# Substitutions in an antibody Fv against an AsnC family regulator

## The starting design

The target was an AsnC family transcriptional regulator from Pseudomonadota, possibly a single domain of it: MTFIVMVELERERIDQLDAFRRIVRKEVQVQQCYYVTGEADFTLICTARNMADFEALTQRLFFENANVRRFRTSVVMDRAKVGLSVSTEEE

The starting binder was an antibody Fv: VH: QVQLQESGPGLVKPSETLSLTCTVSGGSIRYNDWSWVRQPPGKGLEWIGYIEHDGNTYYNPSLKSRLTISVDMSKSQFSLTLSSATAADTAVYYCARIFIADDLPIARYWGQGTLVTVSS VL: DIVMTQSPLSLPVTPGEPASISCRSSQSLVGSLGRNGLAWYLQKPGQSPQLLIYLASRRTSGVPDRFSGSGSGTDFTLKISRVEAEDVGVYYCMQNFETPPTFGQGTRLEIK

Co-folded model of the target and the binder:
Amino acid sequence: MTFIVMVELERERIDQLDAFRRIVRKEVQVQQCYYVTGEADFTLICTARNMADFEALTQRLFFENANVRRFRTSVVMDRAKVGLSVSTEEE
Amino acid sequence: QVQLQESGPGLVKPSETLSLTCTVSGGSIRYNDWSWVRQPPGKGLEWIGYIEHDGNTYYNPSLKSRLTISVDMSKSQFSLTLSSATAADTAVYYCARIFIADDLPIARYWGQGTLVTVSS
Amino acid sequence: DIVMTQSPLSLPVTPGEPASISCRSSQSLVGSLGRNGLAWYLQKPGQSPQLLIYLASRRTSGVPDRFSGSGSGTDFTLKISRVEAEDVGVYYCMQNFETPPTFGQGTRLEIK
């Protein structure tokens, strides 16, 4: 199962952002992590075997992390297109 | 580590305003969500209200007409006022920090509590 | 408001024996993603409440594995496989499914 997770941190200092990045980089179930604009601080692409495995992931990444105040989850129903390339060619 | 400490007068006269503060250390007052819960002596827990980081408040309907929850960012404190106090407001008052899992608020960190007695 | 009903309200237990506490809600607590908006708190004598279990079955860090939560919908159970002296206190279930969050009446666990 694939999940898109928006994470809101207690973002007072740059070291709190870096601490979160280090935790996420070590987590094999987090496939992608983006520092984003808008209401969330990070957007994660996570994988899990099932919902119970996902809840265990959210517990260790978010609930047990004092710097995290909120997360919001979207379950991926279909991977219609996946890619990160950006064209640098002019028309 | 997040730490919460309630403070205020232990005795309030009937009809006066009950006022409490919660001092936050080890965390950001500005970027978190905060709650008050009370427990009358020998009785169960009652949720009072909740304030979000953006200033939105959610109050227990039974208290809403008398209740204000606010944040003072300069002192790293959030506050509870309950006007027109009665003996029914005698309780231990707890402050807590909220963690939100999707739309489910969870009180993760609690203060030690402070007893407020409403008596003439 | 959602009414939370606990039973028993008083639970004397011999050390080493199992304990079970029931919690029933006046309506279903099943939300998005199949999550149950139910938590269990322990209030030890003279202390503030501490969170034991959230989402009906998720044990918080530092809570011994002899504690387990189960159930869904309207019926929930907290089990202690082997009661120890440190488990004495009042256990509360709480729904956080809708506002206002509400607590059960509490179950007082005591050592016989």

All structures and binding changes were computed predictions, with nothing measured in the lab. Residues are numbered sequentially along each chain, not by an antibody scheme.

Heavy-chain CDR-H3 lay along a target strand, its Ile100 and Asp102 pairing backbone to backbone with target Arg69 and Phe71. Heavy-chain Phe99 nestled among target Phe62, Phe63, Val68, Arg69 and Phe71, while CDR-H1 met the loop around target Glu10. Light-chain Leu33 rested on target Met51, Thr73 and Val75, and CDR-L2 and the neighbouring framework covered the helical surface from target Glu55 to Glu64.

Each step applied substitutions to the incumbent, the best design so far.

## Step 1: heavy-chain p.Gly27Asp + light-chain p.Leu55Trp + p.Ser61Ala

Given heavy-chain p.Gly27Asp + light-chain p.Leu55Trp + p.Ser61Ala, the Fv was predicted to bind worse, and the starting design stayed. Light-chain Trp55 gained packing against target Glu55 and Phe71, and light-chain Ala61 kept the backbone hydrogen bond to target Glu64. However, heavy-chain Asp27 put a negative charge beside target Glu10, and repulsion may have outweighed the added packing.

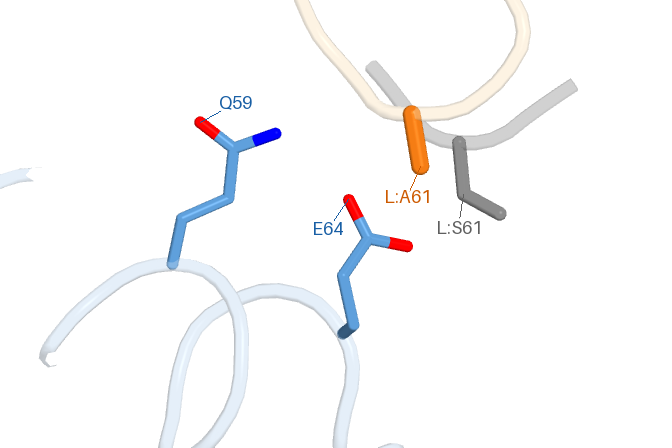
Light-chain p.Ser61Ala beside target Gln59 and Glu64, with the old side chain gray, the new one orange and target residues blue. Dashes in these pictures mark polar contacts in a single prediction; the discussion ignores those that don't recur across predictions.

## Step 2: heavy-chain p.Arg108Lys + light-chain p.Gly31Ala

With heavy-chain p.Arg108Lys + light-chain p.Gly31Ala applied, predicted binding was enhanced, and both were carried forward. The CDR-H3 lysine still lay against target Phe63 and bonded to its backbone, but lacked the arginine's salt bridge to target Glu64. Light-chain position 31 had no lasting target contact before or after. These contacts did not explain the gain.

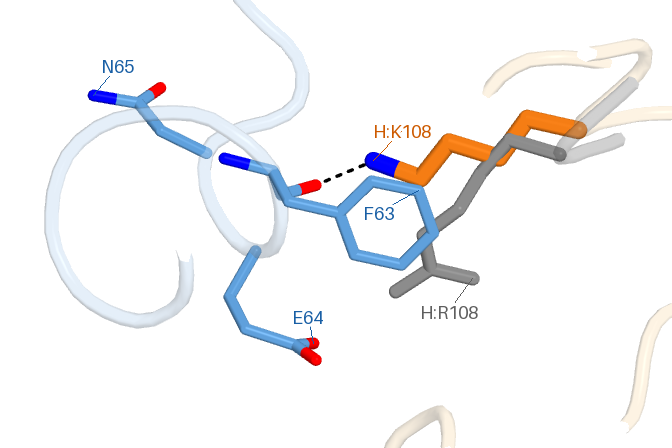
Heavy-chain p.Arg108Lys with target Phe63, Glu64 and Asn65.

## Step 3: light-chain p.Tyr54Asp + p.Ser61Thr

Expected binding for light-chain p.Tyr54Asp + p.Ser61Thr was far weaker than that of the incumbent, which stayed. The framework tyrosine had covered target Gln59 and Phe63, whereas aspartate only grazed the latter. Light-chain Thr60 also lost that ring, although Thr61 next to it bonded to target Glu64. Replacing aromatic cover with a small charged group probably suited this hydrophobic surface poorly.

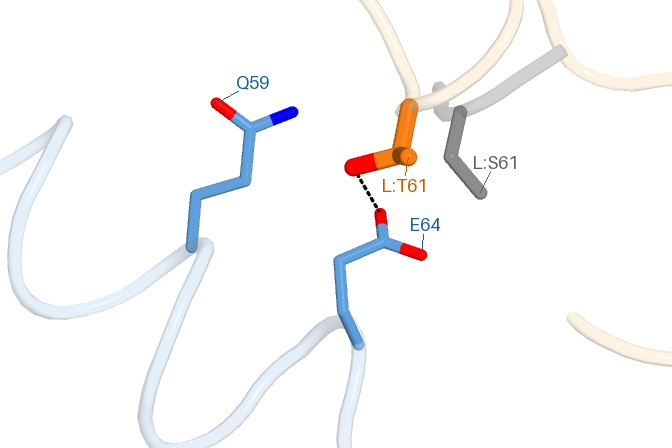
Light-chain p.Ser61Thr with target Gln59 and Glu64.

## Step 4: heavy-chain p.Gly27Asp + p.His53Gln + p.Ile100Glu

The heavy-chain p.Gly27Asp + p.His53Gln + p.Ile100Glu variant showed reduced computed binding and was dropped. Glutamine preserved the histidine's contacts with target Arg69. Heavy-chain Glu100 kept the strand pairing and formed a salt bridge to target Arg70, but heavy-chain Asp103 lost its own bridge there. With one bridge merely traded for another, the acid again placed near target Glu10 was a plausible liability.

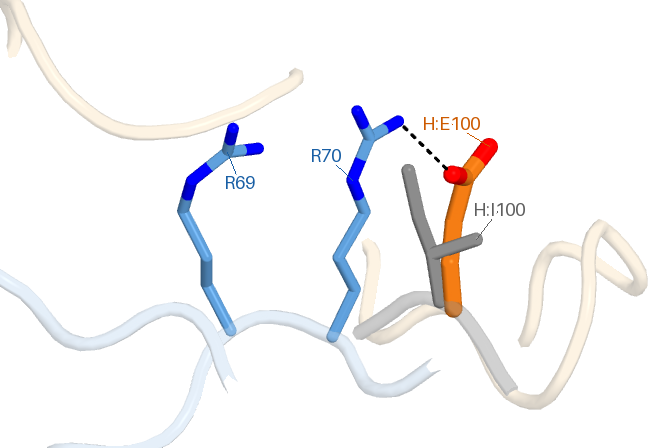
Heavy-chain p.Ile100Glu with target Arg69 and Arg70.

## Step 5: heavy-chain p.Tyr31Leu + light-chain p.Ser61Ala

Given heavy-chain p.Tyr31Leu + light-chain p.Ser61Ala, the Fv was expected to bind worse, so neither was kept. Like the tyrosine, leucine touched target Glu10 and Arg11 and bonded through its backbone to target Arg69. Alanine retained the backbone bond to target Glu64. The unchanged contacts left the decline unexplained.

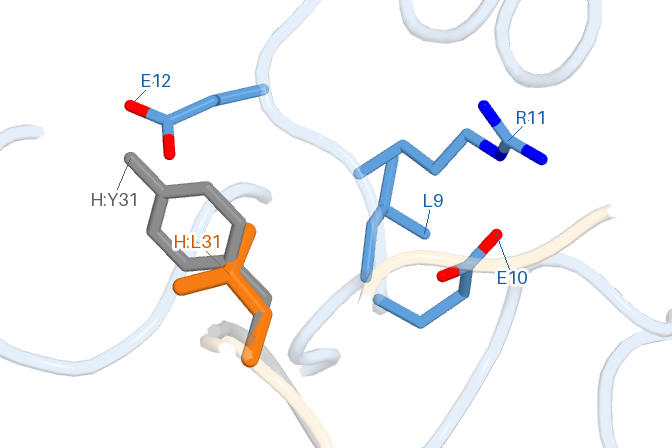
Heavy-chain p.Tyr31Leu with target Leu9 through Glu12.

## Step 6: light-chain p.Leu33Ile

With light-chain p.Leu33Ile applied, modelled binding was reduced, and leucine stayed. Both isomers contacted target Met51, Thr73 and Val75, so no lost partner accounted for the result. Isoleucine branches closer to the backbone, suggesting that shape mattered at this CDR-L1 position as well as hydrophobicity.

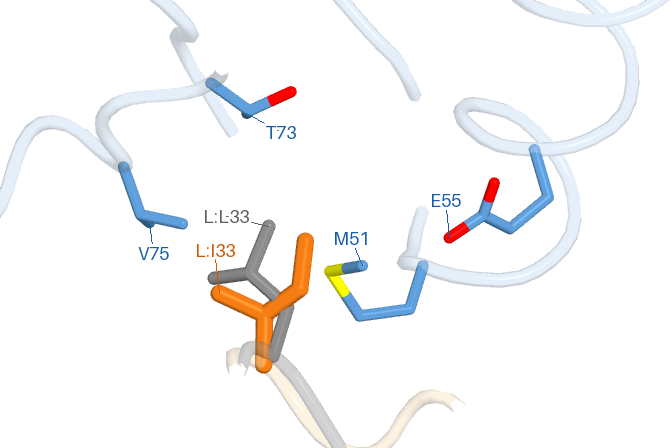
Light-chain p.Leu33Ile with target Met51, Glu55, Thr73 and Val75.

## Step 7: heavy-chain p.Phe99Leu + p.Ile100Leu + light-chain p.Ser61Asn

Predicted binding for heavy-chain p.Phe99Leu + p.Ile100Leu + light-chain p.Ser61Asn fell far below the incumbent's, and the set was discarded. Heavy-chain Leu99 no longer reached target Phe62 or Phe71, although its neighbour Leu100 preserved the strand pairing. Light-chain Asn61 touched target Glu64 without the former backbone bond. An underfilled aromatic cluster was a likely cause, though the effects were not separated.

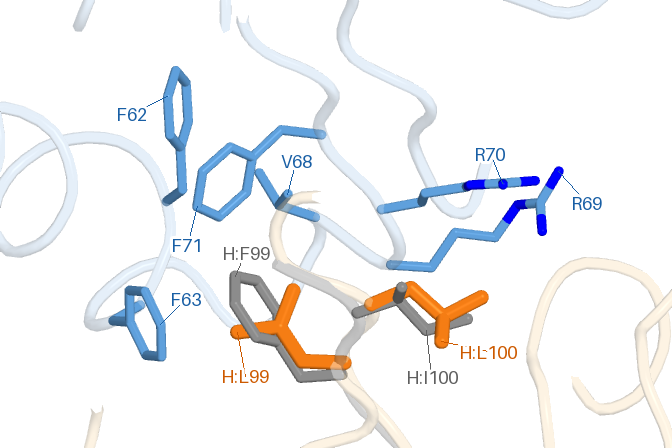
Heavy-chain p.Phe99Leu + p.Ile100Leu with target Phe62, Phe63 and Val68 through Phe71.

## Step 8: heavy-chain p.Ile98Leu + light-chain p.Arg35Gln + p.Arg58Asn

The heavy-chain p.Ile98Leu + light-chain p.Arg35Gln + p.Arg58Asn variant showed essentially unchanged predicted binding, leaving the incumbent in place. Light-chain Gln35 lost the salt bridge to target Glu55, and light-chain Asn58 lost the hydrogen bond to target Gln59. Heavy-chain position 98 still only brushed target Arg69. The arginines perhaps contributed little overall, as can happen when polar contacts compete with water.

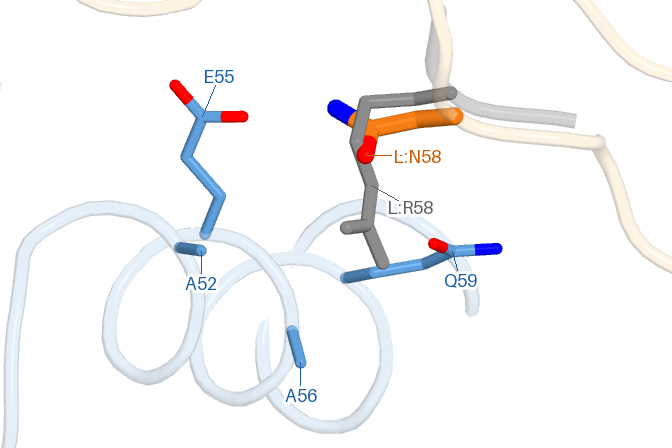
Light-chain p.Arg58Asn with target Ala52, Glu55, Ala56 and Gln59.

## Step 9: heavy-chain p.Tyr109Trp + light-chain p.Leu33Asp

Given heavy-chain p.Tyr109Trp + light-chain p.Leu33Asp, the Fv was predicted to bind far worse, and the pair was rejected. Tryptophan made fuller contact with target Ala66, but aspartate abandoned the leucine's hold on target Met51, Thr73 and Val75. Heavy-chain Asp102 also lost packing against target Arg72 and Thr73. A carboxylate is costly to strip of water, and the leucine's largely nonpolar patch probably offered little in return.

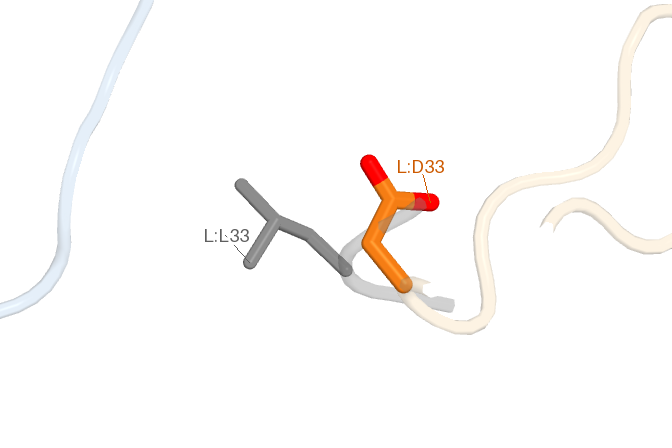
Light-chain p.Leu33Asp, with the old binder overlaid on the new pose and no target residue near enough to draw.

## Step 10: heavy-chain p.Asn32Asp + p.Asp103Ser + light-chain p.Tyr54His

With heavy-chain p.Asn32Asp + p.Asp103Ser + light-chain p.Tyr54His applied, computed binding dropped sharply, and the incumbent stood. Heavy-chain Asp32 turned a hydrogen bond with target Glu10 into a meeting of like charges, while heavy-chain Ser103 gave up the bridge to target Arg70, which heavy-chain Glu52 took over. Histidine still touched target Phe63 and bonded to target Gln59. Repulsion was a reasonable suspect, but any of the three could have contributed.

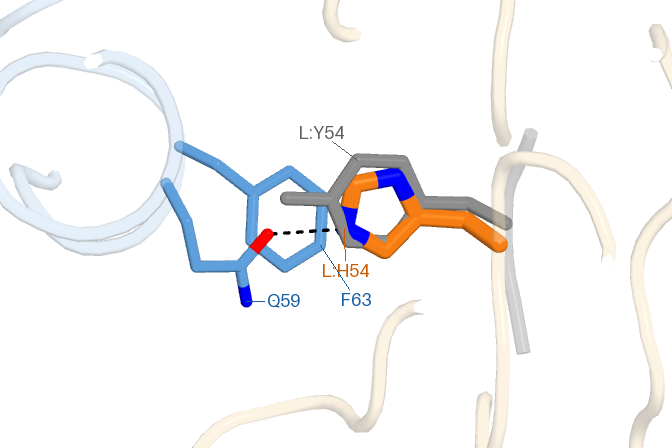
Light-chain p.Tyr54His with target Gln59 and Phe63.

## Step 11: light-chain p.Ser32Tyr

Expected binding for light-chain p.Ser32Tyr was better than the incumbent's, and the substitution was adopted. Serine had made no consistent target contact, whereas tyrosine hydrogen-bonded to the backbone of target Thr73. The longer side chain apparently gave CDR-L1 another attachment to the strand without displacing existing contacts.

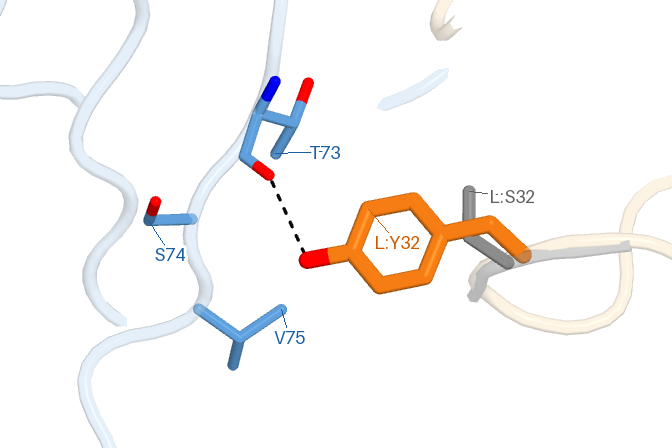
Light-chain p.Ser32Tyr with target Thr73, Ser74 and Val75.

## Step 12: heavy-chain p.Ser28Gly

The heavy-chain p.Ser28Gly variant showed about the same modelled binding and was not kept. Glycine preserved the backbone hydrogen bond to target Glu10, although both this position and heavy-chain Tyr31 stopped packing against that residue. This CDR-H1 packing therefore seemed dispensable.

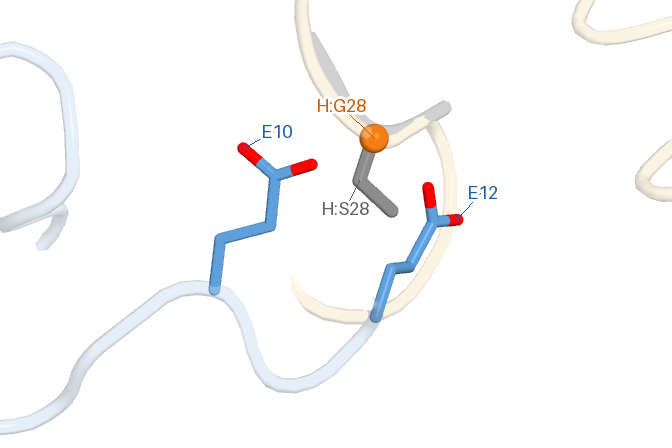
Heavy-chain p.Ser28Gly with target Glu10 and Glu12.

## Step 13: heavy-chain p.Asn32Arg + p.Asp33Glu

Given heavy-chain p.Asn32Arg + p.Asp33Glu, the Fv was expected to bind much as before, so the incumbent remained. Arginine replaced the hydrogen bond to target Glu10 with a salt bridge and bonded to the backbones of target Ala66 and Val68. Glutamate bridged to target Arg69, which aspartate had scarcely reached. The cost of desolvating and ordering long charged side chains may have cancelled these gains.

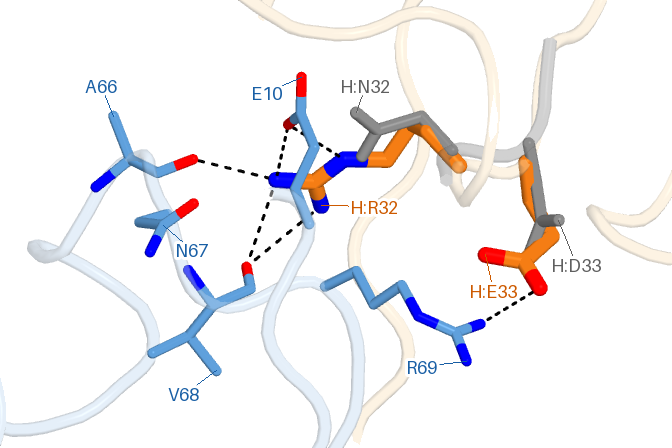
Heavy-chain p.Asn32Arg + p.Asp33Glu with target Glu10 and Ala66 through Arg69.

## Step 14: heavy-chain p.Ser28Ile + p.Ala101Arg

With heavy-chain p.Ser28Ile + p.Ala101Arg applied, predicted binding was greatly reduced, and both were dropped. Isoleucine added contact with target Glu12. Arginine kept the alanine's contact with target Phe71, bridged to target Glu55 and bonded to target Thr58, while light-chain Arg35 lost its packing against target Phe71. The added contacts did not explain the fall, though the bulky new cation may have crowded that light-chain arginine.

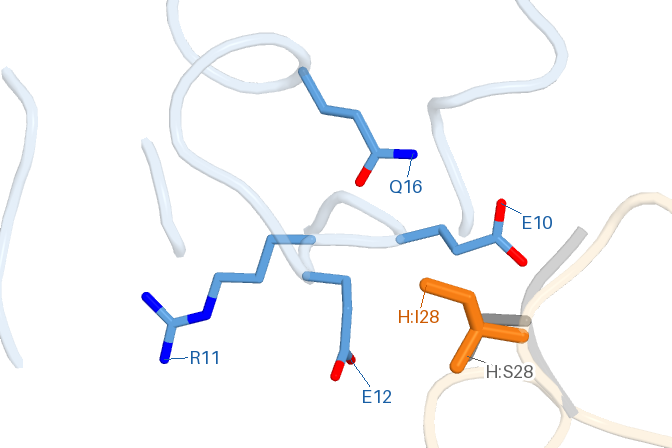
Heavy-chain p.Ser28Ile with target Glu10, Arg11, Glu12 and Gln16.

## Step 15: heavy-chain p.Ile98Ala + p.Phe99Val + p.Asp103Met

Computed binding for heavy-chain p.Ile98Ala + p.Phe99Val + p.Asp103Met was far worse than that of the incumbent, which stayed. The variant could not be placed reliably on the target, so its contacts were unknown. It lacked both the ring that had filled the aromatic cluster and the acid that had paired with target Arg70, plausibly undermining the seating of CDR-H3.

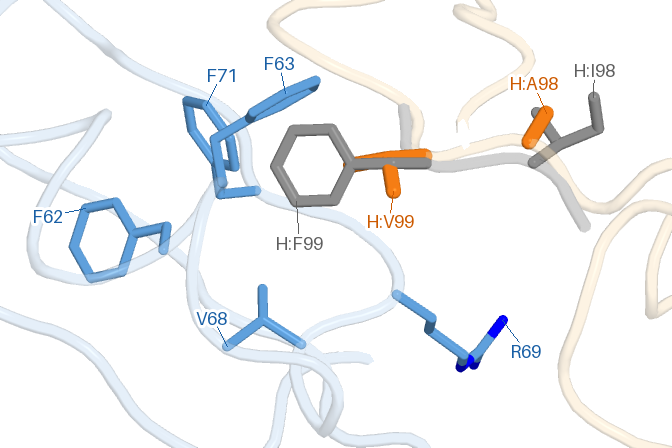
Heavy-chain p.Ile98Ala + p.Phe99Val with target Phe62, Phe63, Val68, Arg69 and Phe71.

## Step 16: light-chain p.Leu33Phe + p.Arg59Lys + p.Ser61Asn

The light-chain p.Leu33Phe + p.Arg59Lys + p.Ser61Asn variant showed much weaker predicted binding and was rejected. Of the leucine's partners, phenylalanine retained only target Val75, and light-chain Tyr32 lost its bond to target Thr73. Lysine kept the backbone bond to target Gln59, while asparagine lost the one to target Glu64. The rigid ring may have fitted poorly and disturbed its neighbour.

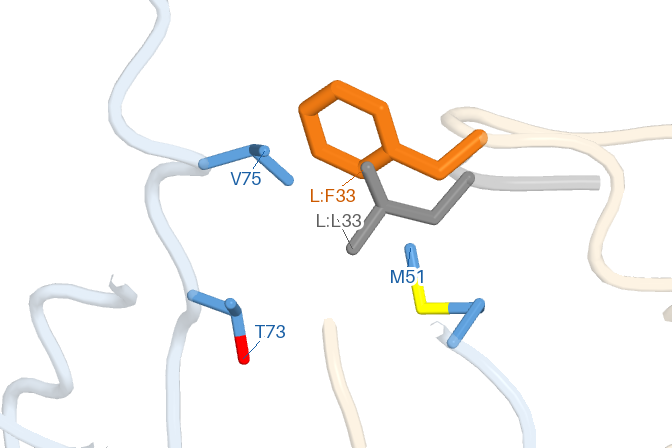
Light-chain p.Leu33Phe with target Met51, Thr73 and Val75.

## Step 17: heavy-chain p.Tyr31Asp

Given heavy-chain p.Tyr31Asp, the Fv was predicted to bind about equally well, and tyrosine stayed. Aspartate lost contact with target Arg11 but still touched target Glu10 and bonded through its backbone to target Arg69. The ring thus appeared unnecessary, and not every acid near this target loop carried a penalty.

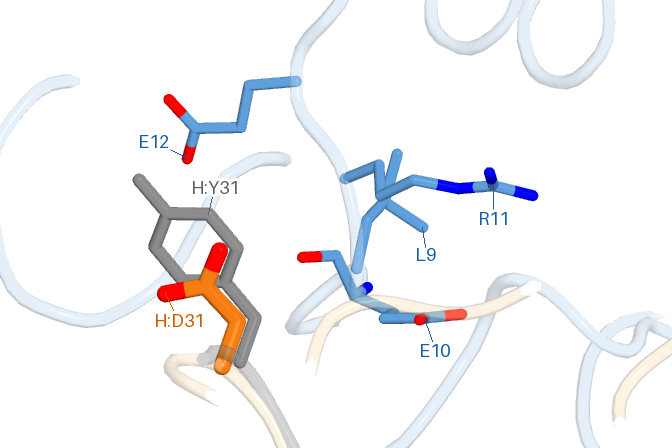
Heavy-chain p.Tyr31Asp with target Leu9 through Glu12.

## Step 18: heavy-chain p.His53Asn + p.Ile98Leu + light-chain p.Thr60Val

With heavy-chain p.His53Asn + p.Ile98Leu + light-chain p.Thr60Val applied, modelled binding was enhanced, and all three were kept. Asparagine preserved the hydrogen bond and packing with target Arg69, which leucine, like isoleucine, only skimmed. Light-chain Ser61 traded its backbone bond to target Glu64 for packing, and heavy-chain Phe99 lost contact with target Arg69. Valine stayed against target Phe63 with a methyl in place of threonine's hydroxyl. That may have suited the ring better, but no single substitution could be credited.

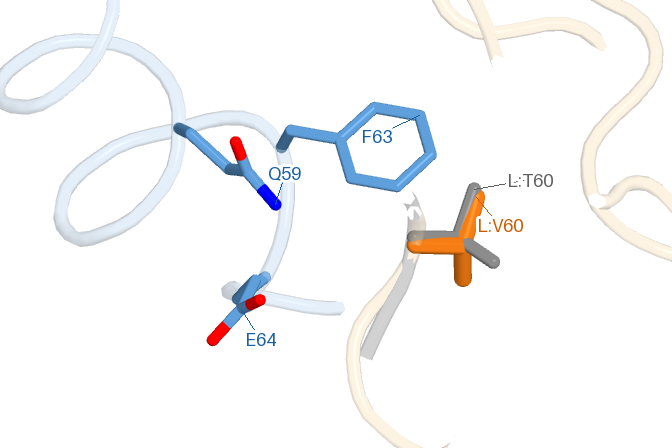
Light-chain p.Thr60Val with target Gln59, Phe63 and Glu64.

## The resulting design

The best design overall was: VH: QVQLQESGPGLVKPSETLSLTCTVSGGSIRYNDWSWVRQPPGKGLEWIGYIENDGNTYYNPSLKSRLTISVDMSKSQFSLTLSSATAADTAVYYCARLFIADDLPIAKYWGQGTLVTVSS VL: DIVMTQSPLSLPVTPGEPASISCRSSQSLVAYLGRNGLAWYLQKPGQSPQLLIYLASRRVSGVPDRFSGSGSGTDFTLKISRVEAEDVGVYYCMQNFETPPTFGQGTRLEIK

It carried heavy-chain p.His53Asn + p.Ile98Leu + p.Arg108Lys and light-chain p.Gly31Ala + p.Ser32Tyr + p.Thr60Val. Its interface was modelled with confidence, and its predicted binding was far better than the starting design's.

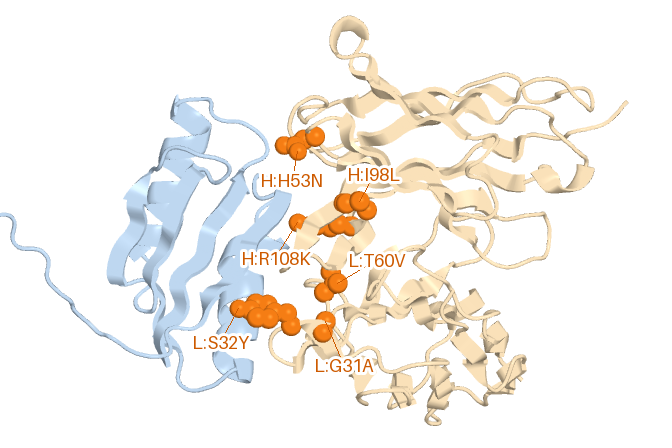
The whole final complex, with the target pale blue, the binder pale orange and side chains that differ from the start as orange spheres.

## What this target wants from a binder

The predictions favored a CDR-H3 paired with the target strand through the backbones of heavy-chain positions 100 and 102, with aromatic Phe99 in the target's phenylalanine cluster and a small residue at heavy-chain position 101. On the light chain, they favored Leu33 against target Met51, Thr73 and Val75, Tyr32 reaching the strand's backbone, and aromatic Tyr54 and nonpolar Val60 over target Phe63. Of these preferences, only light-chain Tyr32 and Leu33 were tested by single substitutions.

Heavy-chain positions 28 and 31 tolerated glycine and aspartate respectively, and variants with extra salt bridges brought no predicted gain. The predictions argued against replacing light-chain Leu33, even with its isomer. On the weaker evidence of combined substitutions, they also favored keeping light-chain Ser61 and avoiding a smaller residue at heavy-chain position 99, arginine at heavy-chain position 101, and acids at heavy-chain positions 27 and 32 or light-chain position 54.